A minibinder on the strands of a Limnobaculum DUF3718 protein

The surface this binder covered was a stretch of beta strands on a DUF3718 domain-containing protein from Limnobaculum, with aromatic side chains across it and charged ones toward its edges. The binder, 77 residues long, laid its own strands and loops against them. Every structure and binding effect described here was computed, not measured.

The target sequence: MRAMKIFLMLGALSCSAGAMATSVEQSCLDYGKKMMKNNPDMVALLKQAKIDSSSVIIERFEGKVGKQPVSTEVTAKINSAQEKLGAIFCLVNNDSPLYFHYFSVEE

The starting binder: DEFEKAMKLIQDYAKKSPKVKVSPPQIPNILNIKIKKHFFVLIEDDDGNPWVKELGSSEYEKVNVKEFKELVEKYLQ

Modelled complex:
């Protein structure tokens, strides 16, 4: 069903290492930076954010963003150097994020 | 519908309590909610029913307005 994409293929592209292999959760965070481009403080915060890879949950989602069907939900915790920042929630269609929300831990 | 009632209920909580925050809806059928330090997503199914999940959980749970109110009160305690 969706076996080929999800697995993927860490290292799969083999054409470069490290940050060039963009995970879906990193794509979500990158999308969030783009959507927040008119809020420089938020962009700066998200640029410092690192995804806690052990916290990543990728699941099927039954729903729509507007009229576009969405097939994948992604959630993950994010941190800076020594500080928890909160979590991200993201909805994806065919590897394209369409919805992003950042939950802050601040009171 | 039941989702609309749940949405109005949580928005009313957010007006009364600084411990409840509801993000402005980016789209009408998804609502992001913070109750103290807990994060929730509330979604509407095709029949207008609310489903709720705490972030980090893998499962949405269908609720009615009464059950959703009880959840909110539990996390406010």
């Amino acid at each position: 069903m969706r076996a080929m994409k999800i697995f993927l293929m860490l290292g799969a592209l083999s054409c470069s290492a490290g940050a060039m292999a963009t995970s879906v959760e990193q794509s979500c965070l990158d999308y969030g930076k783009k959507m927040m481009k008119n809020n420089p403080d938020m962009v700066a915060l998200l640029k410092q954010a690192k995804i806690d890879s052990s916290s990543v949950i990728i699941e099927r989602f039954e729903g729509k963003v507007g009229k576009q069907p969405v097939s994948t939900e992604v959630t993950a915790k994010i941190n800076s150097a020594q500080e928890k920042l909160g979590a991200i929630f993201c909805l994806v269609n065919n590897d394209s994020p369409l919805y992003f929300h950042y939950f802050s831990v601040e009171e | 519908d039941e989702f609309e009632k749940a949405m109005k209920l949580i928005q009313d909580y957010a007006k009364k309590s600084p411990k409840v925050k509801v993000s402005p809806p980016q789209i009408p059928n998804i609502l992001n909610i913070k109750i103290k330090k807990h994060f929730f997503v509330l979604i509407e199914d095709d029949d207008g029913n609310p489903w709720v999940k705490e972030l980090g959980s893998s499962e949405y749970e269908k609720v009615n307005v009464k059950e959703f109110k009880e959840l909110v009160e539990k996390y406010l305690q």

Each trial was compared with the baseline, the best design up to that point. In each mutation, the numbered residue is the binder's.

The first trial was S58→R, in a loop where serine only grazed the target's E59. The mutation rendered the binder more potent in the prediction and joined the baseline. Arginine lay against E59 and formed a salt bridge, probably because it had both the reach and the charge that serine lacked.

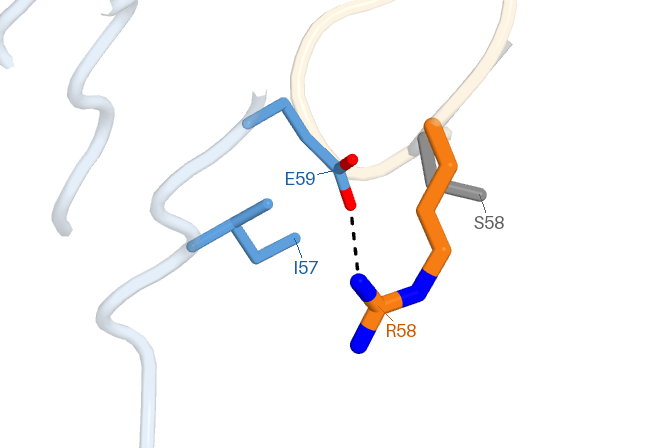
S58→R near the target's I57 and E59, with the old side chain gray, the new one orange and target residues blue. Only one of the repeated predictions is pictured each time, with dashes for its possible hydrogen bonds; the discussion ignores those that don't recur across predictions.

Y60→W changed a loop tyrosine that rested on the target's F61 and E73 and hydrogen-bonded to E73. The variant was predicted to associate less readily than the baseline. Tryptophan kept those contacts and reached the target's F89, but the binder's S23 and K34 lost hydrogen bonds. The larger ring may have unsettled the fit elsewhere.

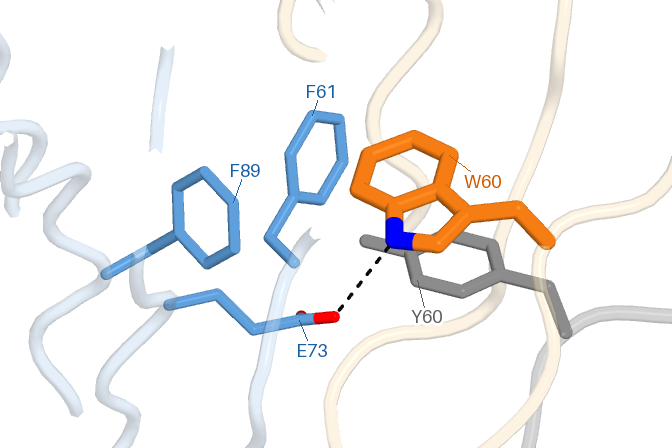
Y60→W with the target's F61, E73 and F89.

D46→E lengthened a loop residue that had no steady target contact. With it, the binder's modelled hold loosened. Glutamate made a salt bridge with the target's K64, but the pose shifted and hydrogen bonds to the target's H101 and V105 were lost, which may have outweighed the gain.

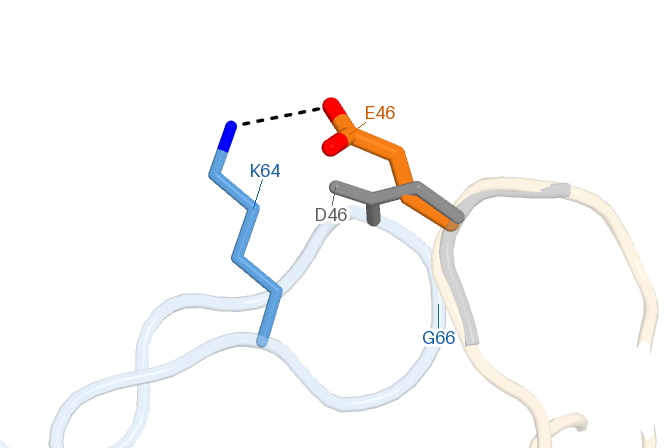
D46→E near the target's K64 and G66, with the old binder laid onto the new pose.

N32→P came in the binder's first strand, where asparagine hydrogen-bonded to the target's Y99 and leaned on H101 and F103. It made the binder more potent by prediction and was carried forward. Proline gave up the hydrogen bond but stayed against H101 and F103. Its rigid, nonpolar ring plausibly suited those aromatics and steadied the backbone.

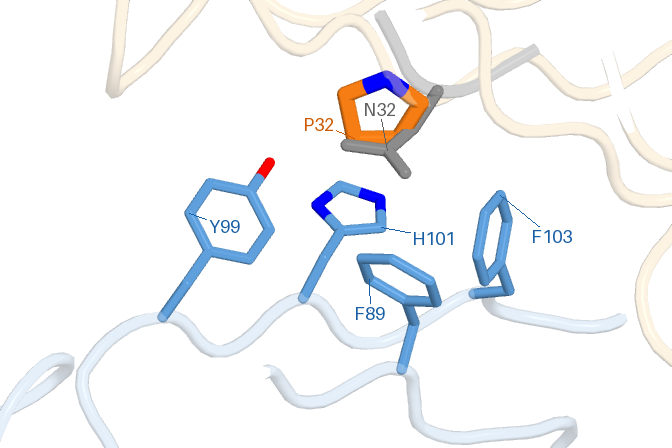
N32→P among the target's F89, Y99, H101 and F103.

Next door, I33→N replaced an isoleucine that just brushed the target's F103. The variant was predicted to associate far less readily, and no reliable pose emerged. So faint a contact does not explain this; the isoleucine may have supported the binder's own fold.

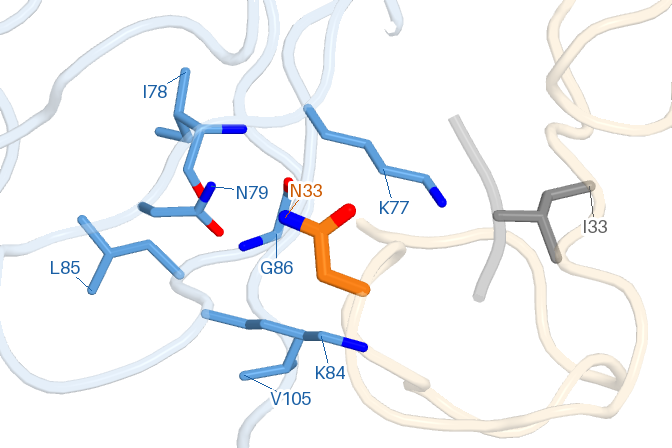
I33→N laid onto the earlier design's pose, with target residues including K84, L85, G86 and V105.

D46→E returned alongside S57→K, both at loop positions without steady target contacts. The predicted hold stayed about the same, and neither was kept. E46 again paired with the target's K64, while K57 hardly reached E59. Because the baseline had also changed, the milder result cannot be credited to the lysine.

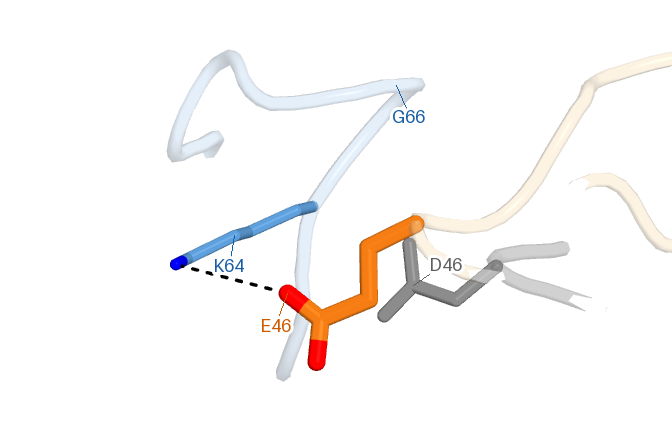
D46→E with the target's K64 and G66.

I30→L and I33→K altered the first strand, where I30 lay on the target's Y99 and I33 skimmed F103. Together they left the binder far less potent in the prediction, with no trustworthy pose. Another polar residue at 33 is the natural suspect, though the leucine was never tested alone.

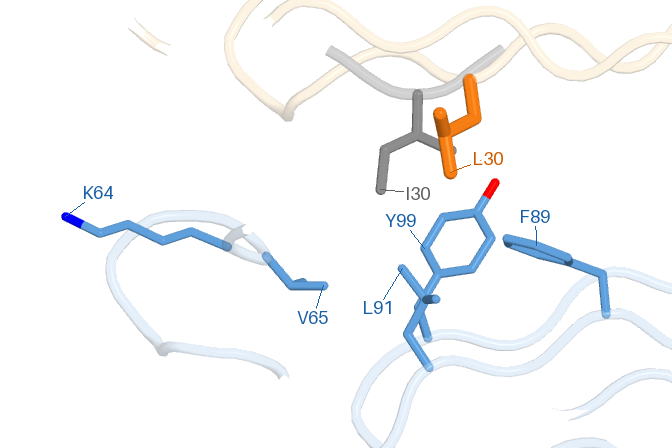
I30→L laid onto the earlier design's pose, with the target's K64, V65, F89, L91 and Y99.

L55→K replaced a loop leucine nestled against the target's T75, F89 and F103. This variant was expected to associate far less readily. Of those partners lysine kept only F103, the pose moved, and the binder's P32 came off F103. A charge was probably unwelcome on this largely nonpolar patch.

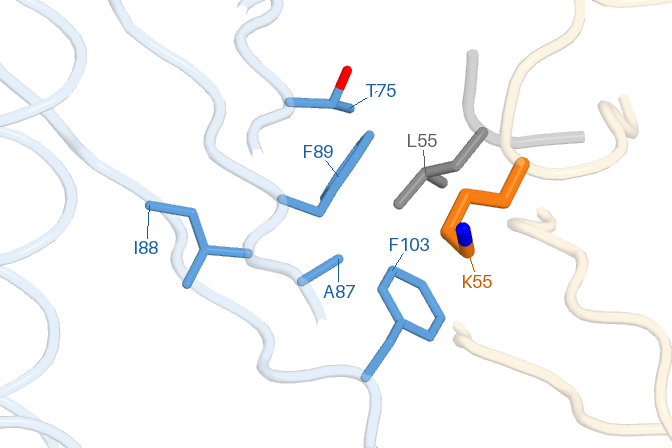
L55→K with the target's T75, A87, I88, F89 and F103.

I43→V, in the second strand, was paired with Y60→D. Both old residues touched the target's F61, and the tyrosine also hydrogen-bonded to E73. The computed hold was about unchanged, so the baseline stood. Valine still reached F61, while aspartate made no steady contact. New hydrogen bonds, including one from the binder's G56 backbone to E73, may have compensated.

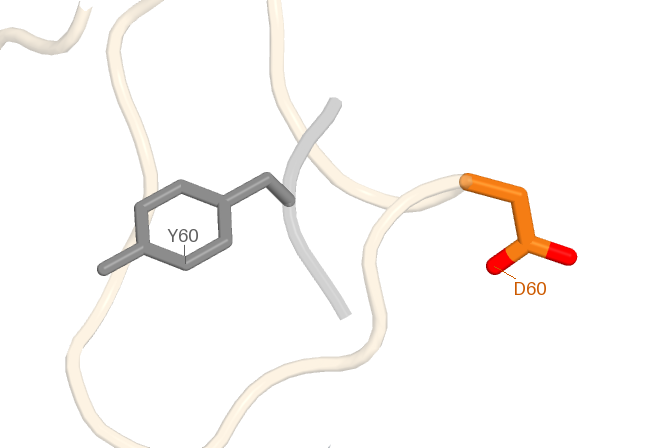
Y60→D, with the old binder laid onto the new pose and no target residue near enough to draw.

F39→K and L55→T came together. In the second strand, F39 covered the target's G86, A87, F103 and S104, while L55 met T75, F89 and F103. The pair rendered the binder far less potent in the model. Lysine retained only A87 and F103, and threonine lost T75. Thinner nonpolar cover around F103 is a likely cause, but the blame cannot be divided.

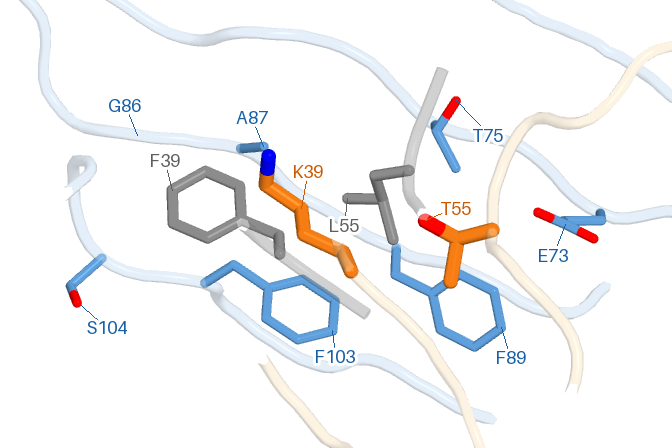
F39→K and L55→T with target residues including T75, A87, F89 and F103.

K53→R, at a third-strand lysine salt-bridged to the target's E73, was combined with L55→I on the patch of T75, F89 and F103. The variant was predicted to associate less readily. Yet arginine kept the bridge and added a hydrogen bond to T75, and isoleucine kept all of leucine's partners. These contacts do not explain the decline.

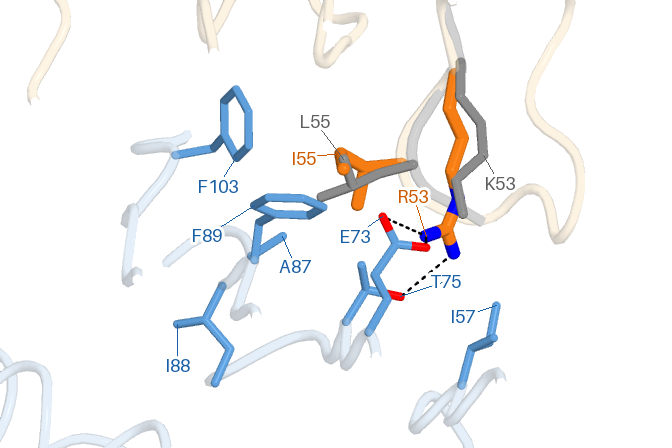
L55→I and K53→R with target residues including E73, T75, F89 and F103.

I27→V trimmed a loop residue lying on the target's V65 and Y99, while L55→M again changed the leucine on T75, F89 and F103. With both present, the predicted hold tightened, and both entered the baseline. Each kept its partners, while the binder's N29 gained a hydrogen bond to the target's G66 backbone and I30 reached V65. A smaller valine may have let the loop settle, or flexible methionine may have fitted better; neither was tested alone.

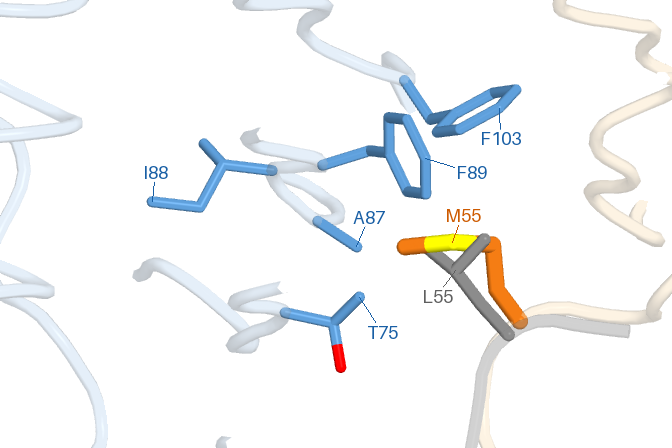
L55→M with the target's T75, A87, I88, F89 and F103.

S23→D changed a loop serine that by then only grazed the target's H101. It left the binder neither more nor less potent by prediction and was not kept. Aspartate stayed just as marginal, so its charge apparently had little to work with.

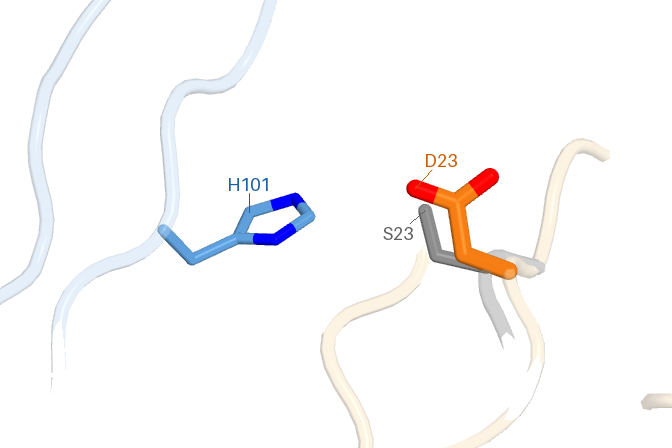
S23→D beside the target's H101.

V27→W put a large ring where valine met the target's V65 and Y99. The variant was computed to associate less readily. Tryptophan additionally reached Q68 and L98, but the binder's N29 lost its hydrogen bonds to the target's K64 and G66 backbone. The bulk probably displaced the loop.

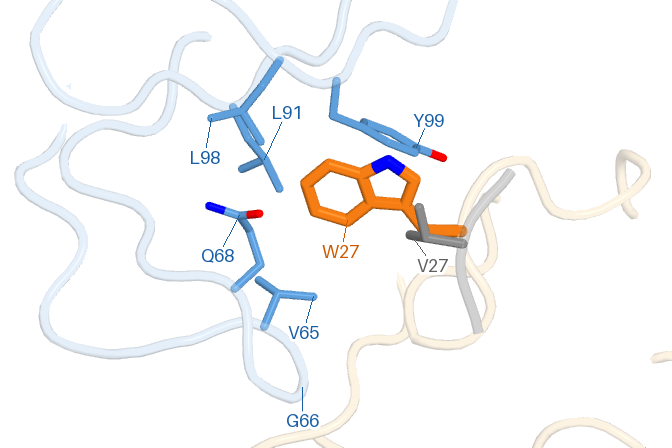
V27→W with target residues including V65, Q68, L98 and Y99.

P32→G removed the ring that sat on the target's H101 and F103. The modelled hold loosened greatly. Glycine scarcely touched either residue, the binder's V27 left V65, and N29 lost its bonds to the target backbone. Lost packing and a floppier chain could both have contributed.

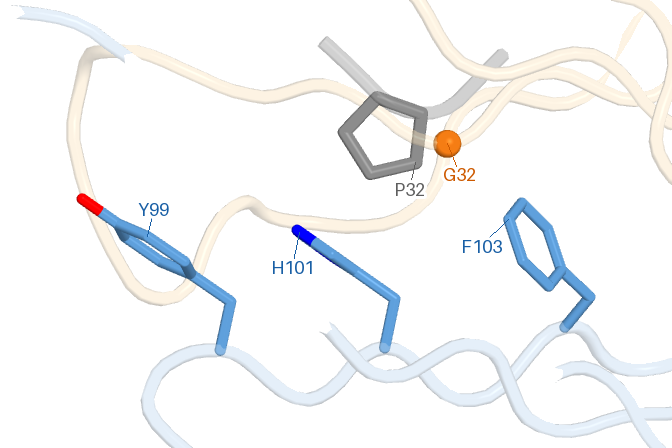
P32→G with the target's Y99, H101 and F103.

K34→H replaced a first-strand lysine that hydrogen-bonded to the backbone of the target's S104, V105 and E106. It made the binder less potent in the prediction. Histidine rested on F103 but made none of those bonds, perhaps because it lacked lysine's length and flexibility.

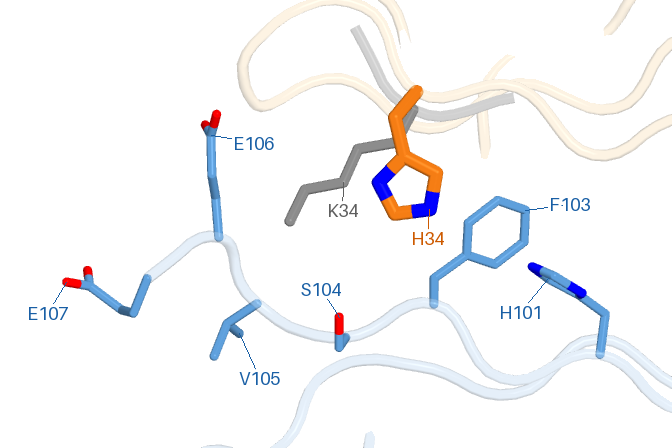
K34→H with target residues including F103, S104, V105 and E106.

P32→S put a small polar residue in place of the proline on the target's H101 and F103. The variant was predicted to associate far less readily. Serine touched both and hydrogen-bonded to Y99, yet the binder's V27 and N29 lost the same contacts as with glycine. This suggested that proline helped position the preceding loop.

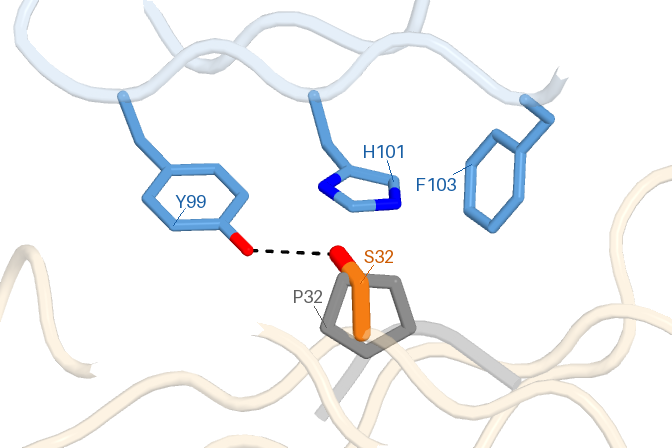
P32→S with the target's Y99, H101 and F103.

P32→H offered the target's H101 and F103 an aromatic ring instead of proline. With histidine there, the computed hold loosened sharply. It kept both partners, added F89 and Y99, and hydrogen-bonded to Y99, but the pose shifted and the same V27 and N29 contacts vanished. Extra contacts apparently could not replace proline's shape and rigidity.

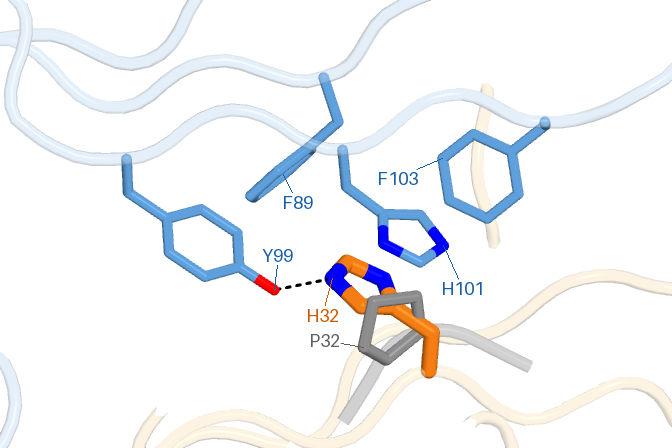
P32→H with the target's F89, Y99, H101 and F103.

The best design overall carried I27→V, N32→P, L55→M and S58→R. It was predicted to bind far better than the start, with a confidently modelled interface.

Its sequence: DEFEKAMKLIQDYAKKSPKVKVSPPQVPNILPIKIKKHFFVLIEDDDGNPWVKEMGSREYEKVNVKEFKELVEKYLQ

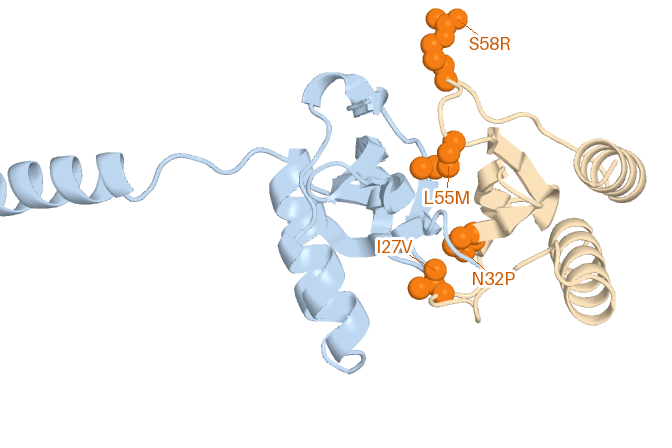
The final complex, with the target pale blue, the binder pale orange and side chains that differ from the start as orange spheres.

On this target, the predictions favor nonpolar cover over F89 and F103, supplied by the binder's F39, V41 and M55, with proline at 32 against H101 and F103. They favor modest aliphatic side chains at binder positions 27 and 30 for the target's V65 and Y99, and keeping isoleucine at 33.

Around that center, they favor lysine at 34 for the target's S104 to E106 backbone, and a loop that lets the binder's N29 reach the K64 and G66 backbone. The binder's K53 and D46 paired with the target's E73 and K64 in the final model. Arginine at 58 helped when introduced, though its bridge to E59 was not among the final model's main contacts.

The predictions argue against lysine at 55, polar residues at 33, tryptophan at 27 or 60, and trading proline 32 for glycine, serine or histidine. A new contact was often a poor bargain when it disturbed existing ones.